Side-chain replacements in a minibinder against a DarT domain-containing protein

The starting design is a helical minibinder of 82 residues, set against a DarT domain-containing protein from Bacillales.

Target sequence: MKLYHFSENPDIQRFVPRQLPYRLHEPAMVWAIDERRACNYYFPRDCPRVCFWTEAETTAEDRERFFGFSRASHIVAVEAGWLDRIRDAKLYRYAFEPGPFESYDGNAGYYVARHEVEPASVERVDDCLGLLAAAGVEVRVTPSLHPLKEALPASTVNFSMIRMANARPEP

Starting design: MDEKEKILKKLIKMIKKAFVEYKKGKISAPSFLEFANELLSLIFELIREMRKEGEKPDKELVREVFELKEEFDEIPEDFLRQ

In silico complex, binder last:
């Protein structure tokens, strides 16, 4: 199993634990995400997106309501206004062996290392939509994320909503 | 009916208290997210149960829960991109 980290920098040889500027008391860490959730990050920085997927407890009604005829188990919805930026995005996906990392939440898929970690490999991602398609993830390009934002919380579908402050305003 | 809403309020209060401690740097981001996501799972299950029984959870409480989840979903973005 591989763990992933993302950057616009192609030349990272070692990931040194770092602190975010607004978290100065927190120990420095290298963060990685597992393959299952990595697809939520195949996007330019700050791209608003609603990611949702089925779980064992997802009802047939909710499966039909949110997935319809789709055979995907994981969907990422983005707004039409971001489509050009998504198509033009260039990023690097760094892969790690899991050994140096500690699992913090299997559902969320986050892992941290408290020491320097060398990546096992790096892949240039210059076709985010292609990588999502190859992973079996359905991408929905929609005029507004607001309807999904309102509907998902009442459902049995699991979800993550990222950078929603950059989405179109509510009507 | 009133009892489930009291539990919902208690769970939200627990998350908010932990979030304040996280913002102060007293709880690490991974530890906070593990705790918060566990409590959010309980909150969503409770909301589903209330709706299945024909009860309507307070709209303001539901909105507050999802505003918190939205904030928590932002935390990994900065850590996962160097």
């Amino acid at each position: 199993m591989k763990l992933y980290h993302f950057s616009e920098n192609p030349d990272i040889q070692r990931f040194v634990p770092r602190q975010l500027p607004y978290r100065l008391h927190e120990p420095a860490m290298v963060w990685a995400i597992d393959e299952r959730r990595a697809c939520n990050y195949y996007f330019p920085r700050d791209c608003p997106r609603v990611c949702f997927w089925t779980e064992a407890e997802t009802t047939a009604e909710d499966r039909e309501r949110f997935f319809g005829f789709s055979r995907a188990s994981h969907i990422v919805a983005v707004e039409a206004g971001w489509l050009d930026r998504i198509r033009d995005a260039k990023l690097y996906r760094y892969a790690f062996e899991p050994g140096p990392f500690e699992s913090y939440d299997g559902n969320a898929g986050y892992y941290v290392a408290r020491h320097e970690v060398e990546p096992a490999s790096v892949e240039r991602v210059d076709d985010c939509l292609g990588l999502l398609a190859a992973a079996g993830v359905e991408v929905r390009v929609t005029p507004s994320l607001h309807p999904l934002k309102e509907a998902l919380p009442a459902s049995t579908v699991n979800f993550s909503m990222i950078r929603m402050a950059n989405a179109r305003p509510e009507p | 009916m009133d009892e489930k809403e009291k539990i919902l309020k208690k769970l939200i209060k627990m998350i908010k208290k932990a979030f304040v401690e996280y913002k102060k740097g007293k709880i690490s981001a991974p530890s906070f997210l593990e705790f918060a996501n566990e409590l959010l799972s309980l909150i969503f299950e409770l909301i589903r149960e209330m709706r299945k029984e024909g009860e309507k959870p307070d709209k303001e409480l539901v909105r507050e829960v999802f505003e918190l989840k939205e904030e928590f979903d932002e935390i990994p973005e900065d850590f996962l991109r160097q």

The binder leans mainly on its second and third helices and its tail. Its A29, P30 and L33 gather around target W31, its F66 and K69 lie against target F159, and its last residues run alongside target F6 and R18. All structures and binding outcomes here are predicted, not measured. Each design modifies the baseline, meaning the best design so far.

1. Problem: What follows from replacing S with Y at position 28, in a loop, and I with V at position 47, in helix 2? Solution: The design outperforms the start in silico and becomes the baseline. S28 only grazed target E26, whereas Y28 reaches target P27 and hydrogen-bonds to target R114. Neither residue at position 47 makes a lasting contact. The ring's reach may help, but the replacements are not tested separately.

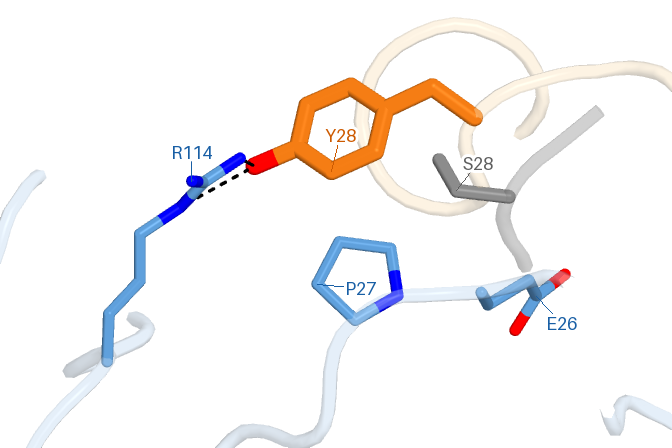
S to Y at position 28, with the old side chain gray, the new one orange, and target E26, P27 and R114 blue. The close-ups each come from a single predicted structure, whose polar contacts are dashed; the text follows the consensus of the predictions, so the two can differ.

2. Problem: How does helix 3 take V to F at position 65 and F to A at position 66? Solution: Predicted binding improves, and both replacements are kept. F65 meets target F159, where valine had no steady partner. A66 retains target P153 but gives up K149, F159 and M161, while binder F44 shifts onto target T156, V157 and N158. Relocating the ring plausibly lets the helices sit better.

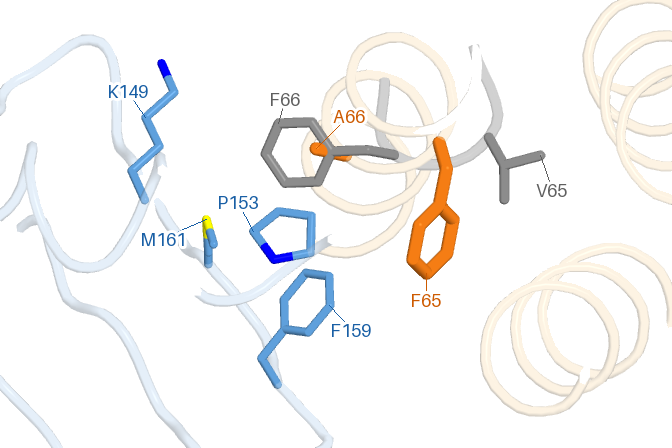
V to F at position 65 and F to A at position 66, with target K149, P153, F159 and M161.

3. Problem: What about P to E at position 30, E to Y at position 74 and L to A at position 80? Solution: The design is predicted to bind far worse, so the baseline stands. E30 loses target M29 and V112, and Y74 forfeits the salt bridge to target R163. A80 keeps its backbone bond to target F6 but leaves target W31, A32, I33 and Y110. Underfilling that hydrophobic pocket probably contributes.

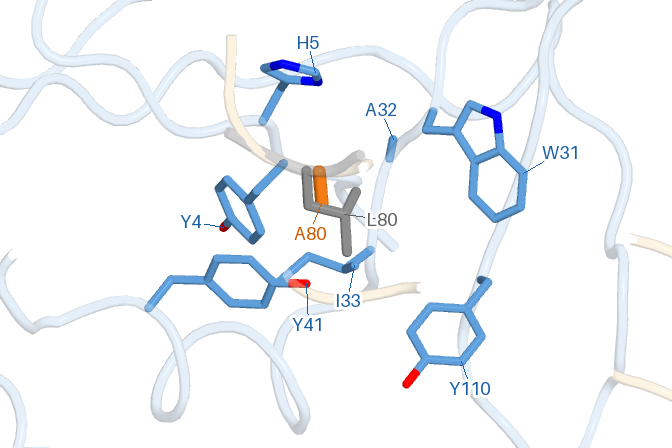
L to A at position 80, among target W31, A32, I33, Y41 and Y110.

4. Problem: How does the binder fare with V to S at position 47 and K to Y at position 69? Solution: It underperforms heavily in silico and is dropped. In the baseline, V47 touches target A154 and K69 hydrogen-bonds to the backbone of target F159. The variant cannot be placed reliably on the target, so no new contacts are available to explain the result.

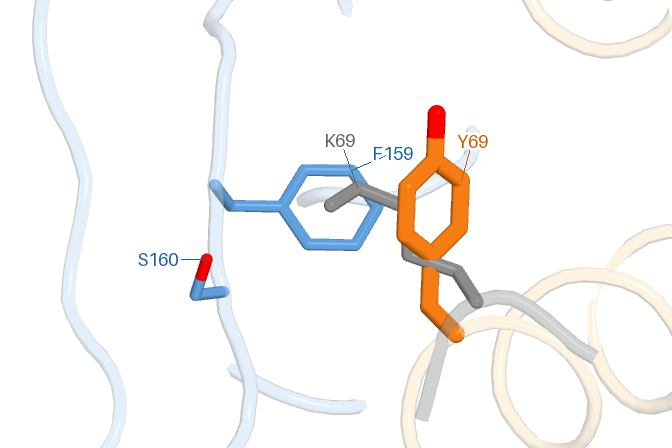
K to Y at position 69, beside target F159 and S160.

5. Problem: What is the effect of K to P at position 69 and E to T at position 74, both in helix 3? Solution: Predicted binding worsens, and neither is kept. P69 still touches target F159 but cannot donate a hydrogen bond to its backbone, and proline may strain the helix. T74 preserves the bond to the backbone of target R163 but lacks the charge for a salt bridge. Either loss could matter.

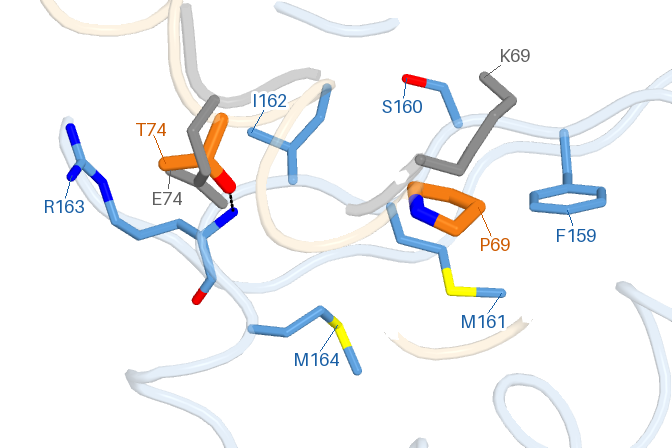
K to P at position 69 and E to T at position 74, along target F159 to M164.

6. Problem: What comes of A to S at position 29 and F to L at position 79? Solution: This design is predicted to bind better and becomes the baseline. In helix 2, S29 stays against target W31 while its hydroxyl adds hydrogen bonds to target R23 and E26. In helix 3, L79 covers target L20 and W31 as phenylalanine did, though a backbone bond to target R18 lapses. The added polar contacts are one possible cause.

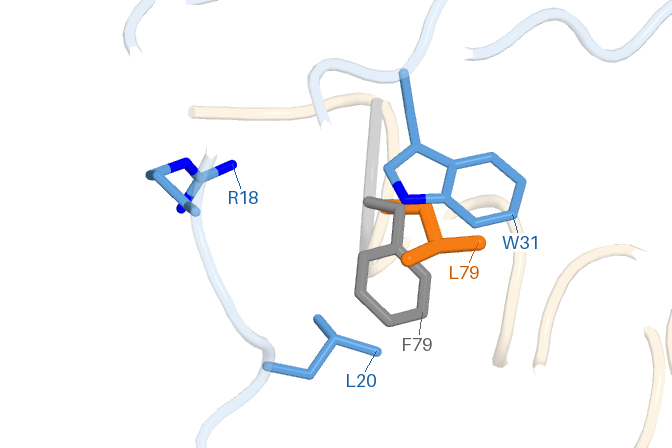
F to L at position 79, near target R18, L20 and W31.

7. Problem: How do R to F at position 48, L to I at position 80 and R to K at position 81 compare with the baseline? Solution: Together they underperform in silico and are discarded. F48 loses the salt bridges to target E55 and E57. I80 no longer meets target W31 or Y110, and K81 drops the bond to the backbone of target Y41. Isoleucine branches nearer the backbone than leucine and may fit the pocket less well.

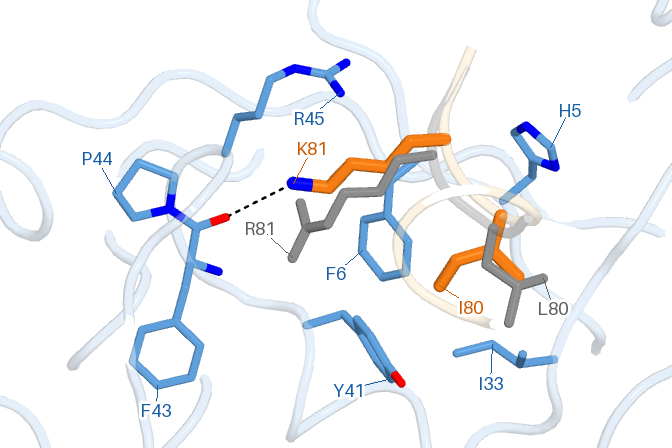
L to I at position 80 and R to K at position 81, with target F6, I33, Y41 and F43.

8. Problem: What happens with F to R at position 65 and E to N at position 77? Solution: The design is predicted to bind worse, leaving the baseline in place. Binder R65 keeps target F159 but loses P153, bringing a charge to a nonpolar patch. N77 offers target R49 a neutral hydrogen bond in place of a salt bridge and parts from target R163. Both changes look unfavorable, though their shares are unknown.

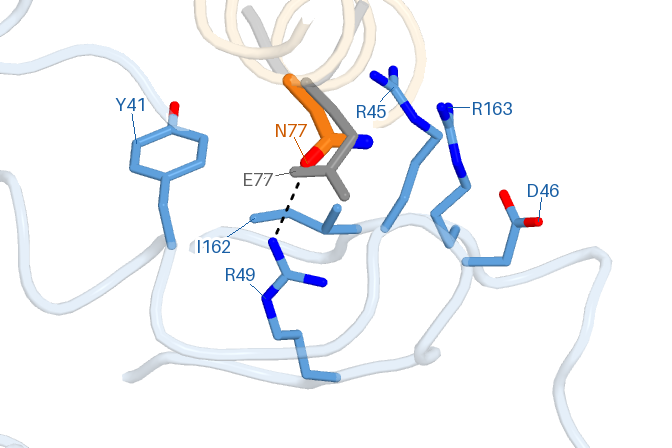
E to N at position 77, near target Y41, R49, I162 and R163.

9. Problem: Where do Y to N at position 28 and R to Q at position 48 leave the design? Solution: It comes out about level in silico, and the baseline stays. N28 loses the tyrosine's contacts with target P27, M29, Y104 and R114. Q48 trades salt bridges to target E55 and E57 for a bond to the backbone of target T156. Apparently neither the ring nor those bridges are essential.

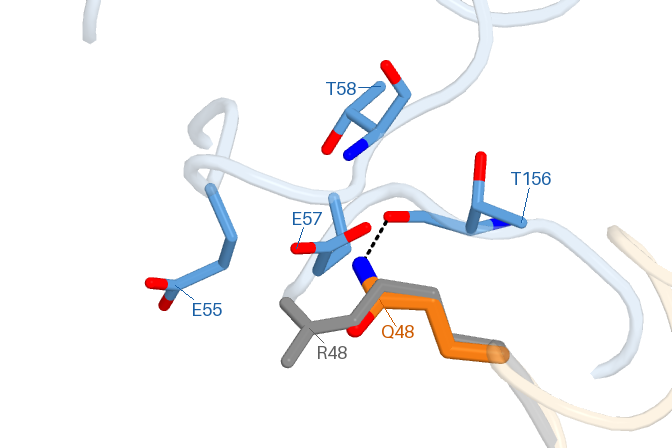
R to Q at position 48, with target E55, E57 and T156.

10. Problem: How does helix 2 respond to N to K at position 37 and F to N at position 44? Solution: Computed binding weakens, and the pair is set aside. K37 gains a bond to the backbone of target N107 but approaches the like-charged target R37. N44 hydrogen-bonds to target N158, whereas phenylalanine spanned target T156 to N158. Repulsion, lost packing or the accompanying loss of binder R48's salt bridges could be responsible.

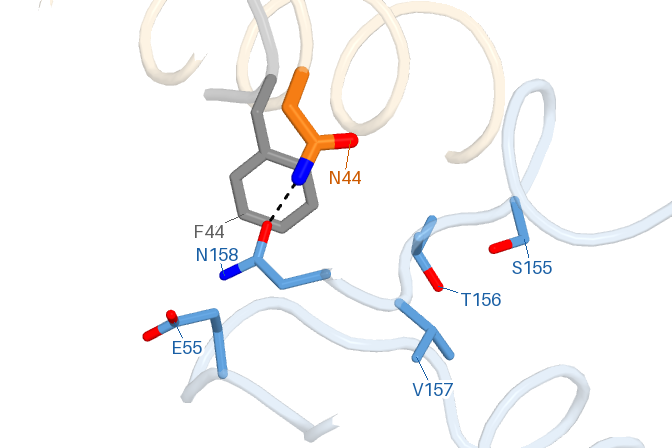
F to N at position 44, beside target T156, V157 and N158.

11. Problem: What results from L to V at position 33 and Q to Y at position 82? Solution: Predicted binding is about the same, so the baseline is retained. V33 still meets target W31 and Y110. The terminal Y82 keeps backbone bonds to target H5 and F6 and rests against target I12, F15 and R18. Relying partly on the backbone may make this position tolerant.

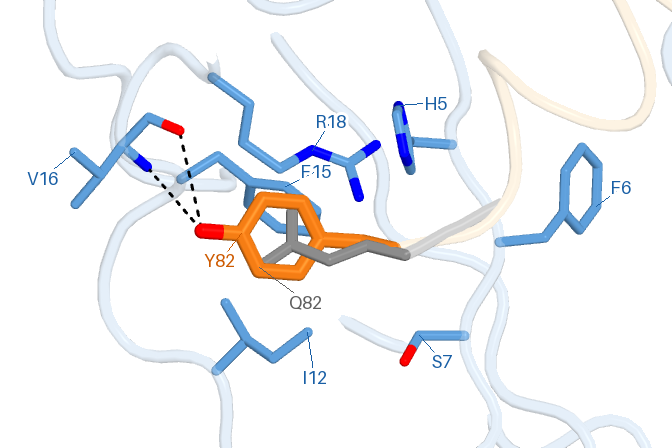
Q to Y at position 82, among target H5, F6, I12, F15 and R18.

12. Problem: What do R to V at position 48 and R to E at position 81 do? Solution: The design roughly matches the baseline in silico and is not adopted. V48 keeps only target T156. E81 gives up bonds to the backbone of target Y41 and F43, but removes a positive charge near target R49 and forms a salt bridge with target R45. Gains and losses may cancel.

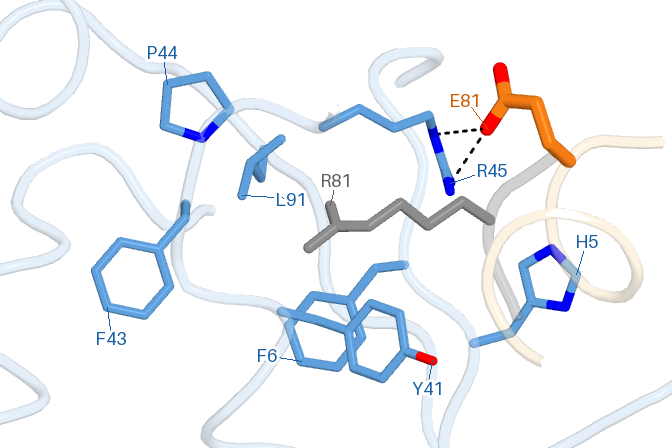
R to E at position 81, with target Y41, F43 and R45.

13. Problem: What is the outcome of D to S at position 2, K to Q at position 69 and R to S at position 81? Solution: Predicted binding falls sharply, and none is carried forward. Position 2 has no stable contact either way. Q69 loses hydrogen bonds to target F159 and S160. S81 loses those to target Y41 and F43 without the salt bridge that glutamate found. Binder L80 also loses its backbone pairing with target F6, suggesting a loosened tail.

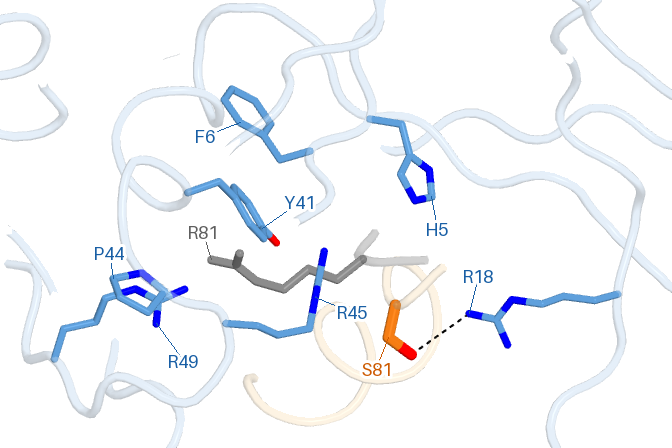
R to S at position 81, near target R18, Y41, R45 and R49.

14. Problem: How does a design with R to K at position 51, E to M at position 70 and E to D at position 74 perform? Solution: It outperforms the baseline in silico and takes its place. K51 and D74 preserve salt bridges to target D62 and R163 respectively, although K51 nears the positive target R65. M70 exchanges a salt bridge with target K149 for packing against target K149, M161 and M164. That nonpolar fit may help, but no design isolates it.

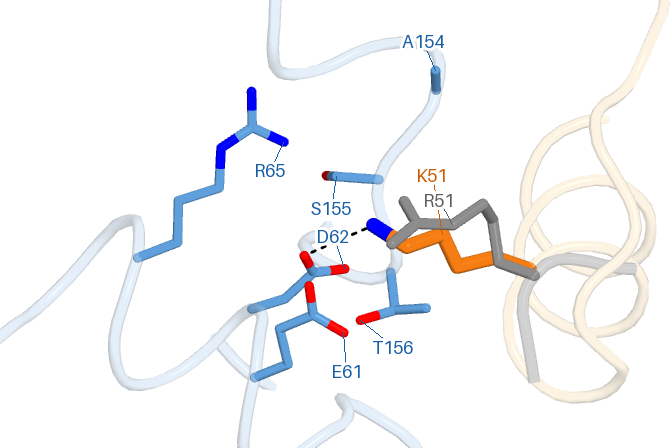
R to K at position 51, with target D62, R65, A154 and T156.

15. Problem: What follows from K to L at position 23, in helix 1, and L to Y at position 80? Solution: The design underperforms by a wide margin in silico, and the baseline holds. L23 loses a faint contact with target R23. Y80 lies against target H5, F6 and Y41, abandoning W31, A32, I33 and Y110. Tyrosine is probably too bulky for the pocket that leucine fills.

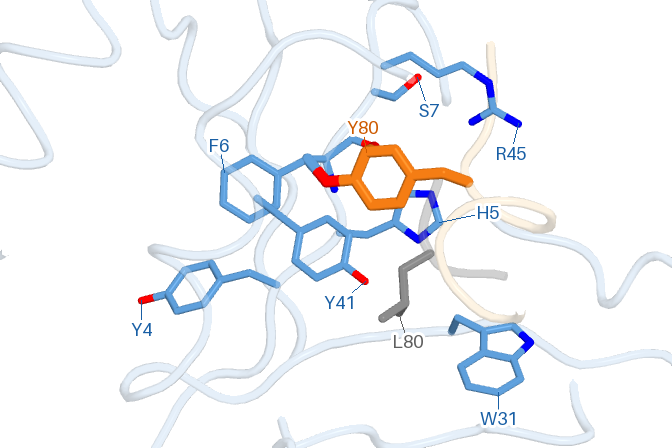
L to Y at position 80, with target H5, F6, W31 and Y41.

The best design overall is design 14, which carries the replacements of designs 1, 2, 6 and 14 and is predicted to bind far better than the start.

Final design: MDEKEKILKKLIKMIKKAFVEYKKGKIYSPSFLEFANELLSLIFELVREMKKEGEKPDKELVREFAELKMEFDDIPEDLLRQ

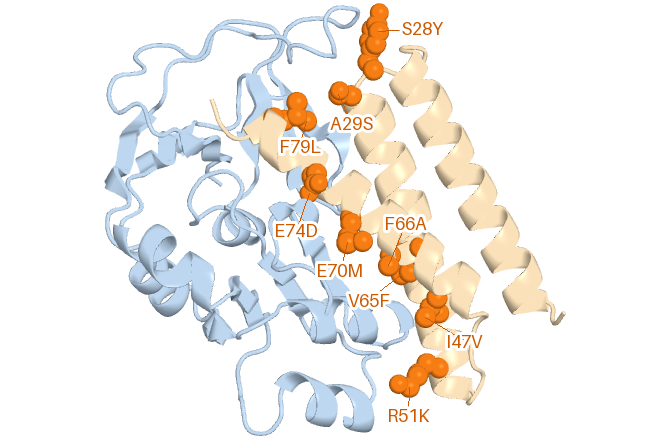
The whole final complex, with the target pale blue, the binder pale orange and side chains that differ from the start as orange spheres.

Because replacements always come in groups, the preferences at single positions are inferences. The predictions favor leucine at binder position 80, filling the pocket of target W31, A32, I33, Y41 and Y110, with the tail's backbone paired to target F6. They favor lysine at position 69 for the backbone of target F159, and acidic residues at 74 and 77 for target R163 and R49.

Nonpolar side chains are favored along target K149 to M164: phenylalanine at binder positions 44 and 65, a small alanine at 66 and methionine at 70. Near target W31, the preferred set is serine at 29, proline at 30 and leucine at 79. Positions 28, 33, 48 and 82 appear more forgiving, and 81 seems to accept arginine or glutamate. Designs are predicted to fare best when they avoid reshaping L80, replacing K69, neutralizing 74 or 77, making 44 or 65 polar, or placing a positive charge beside target R37.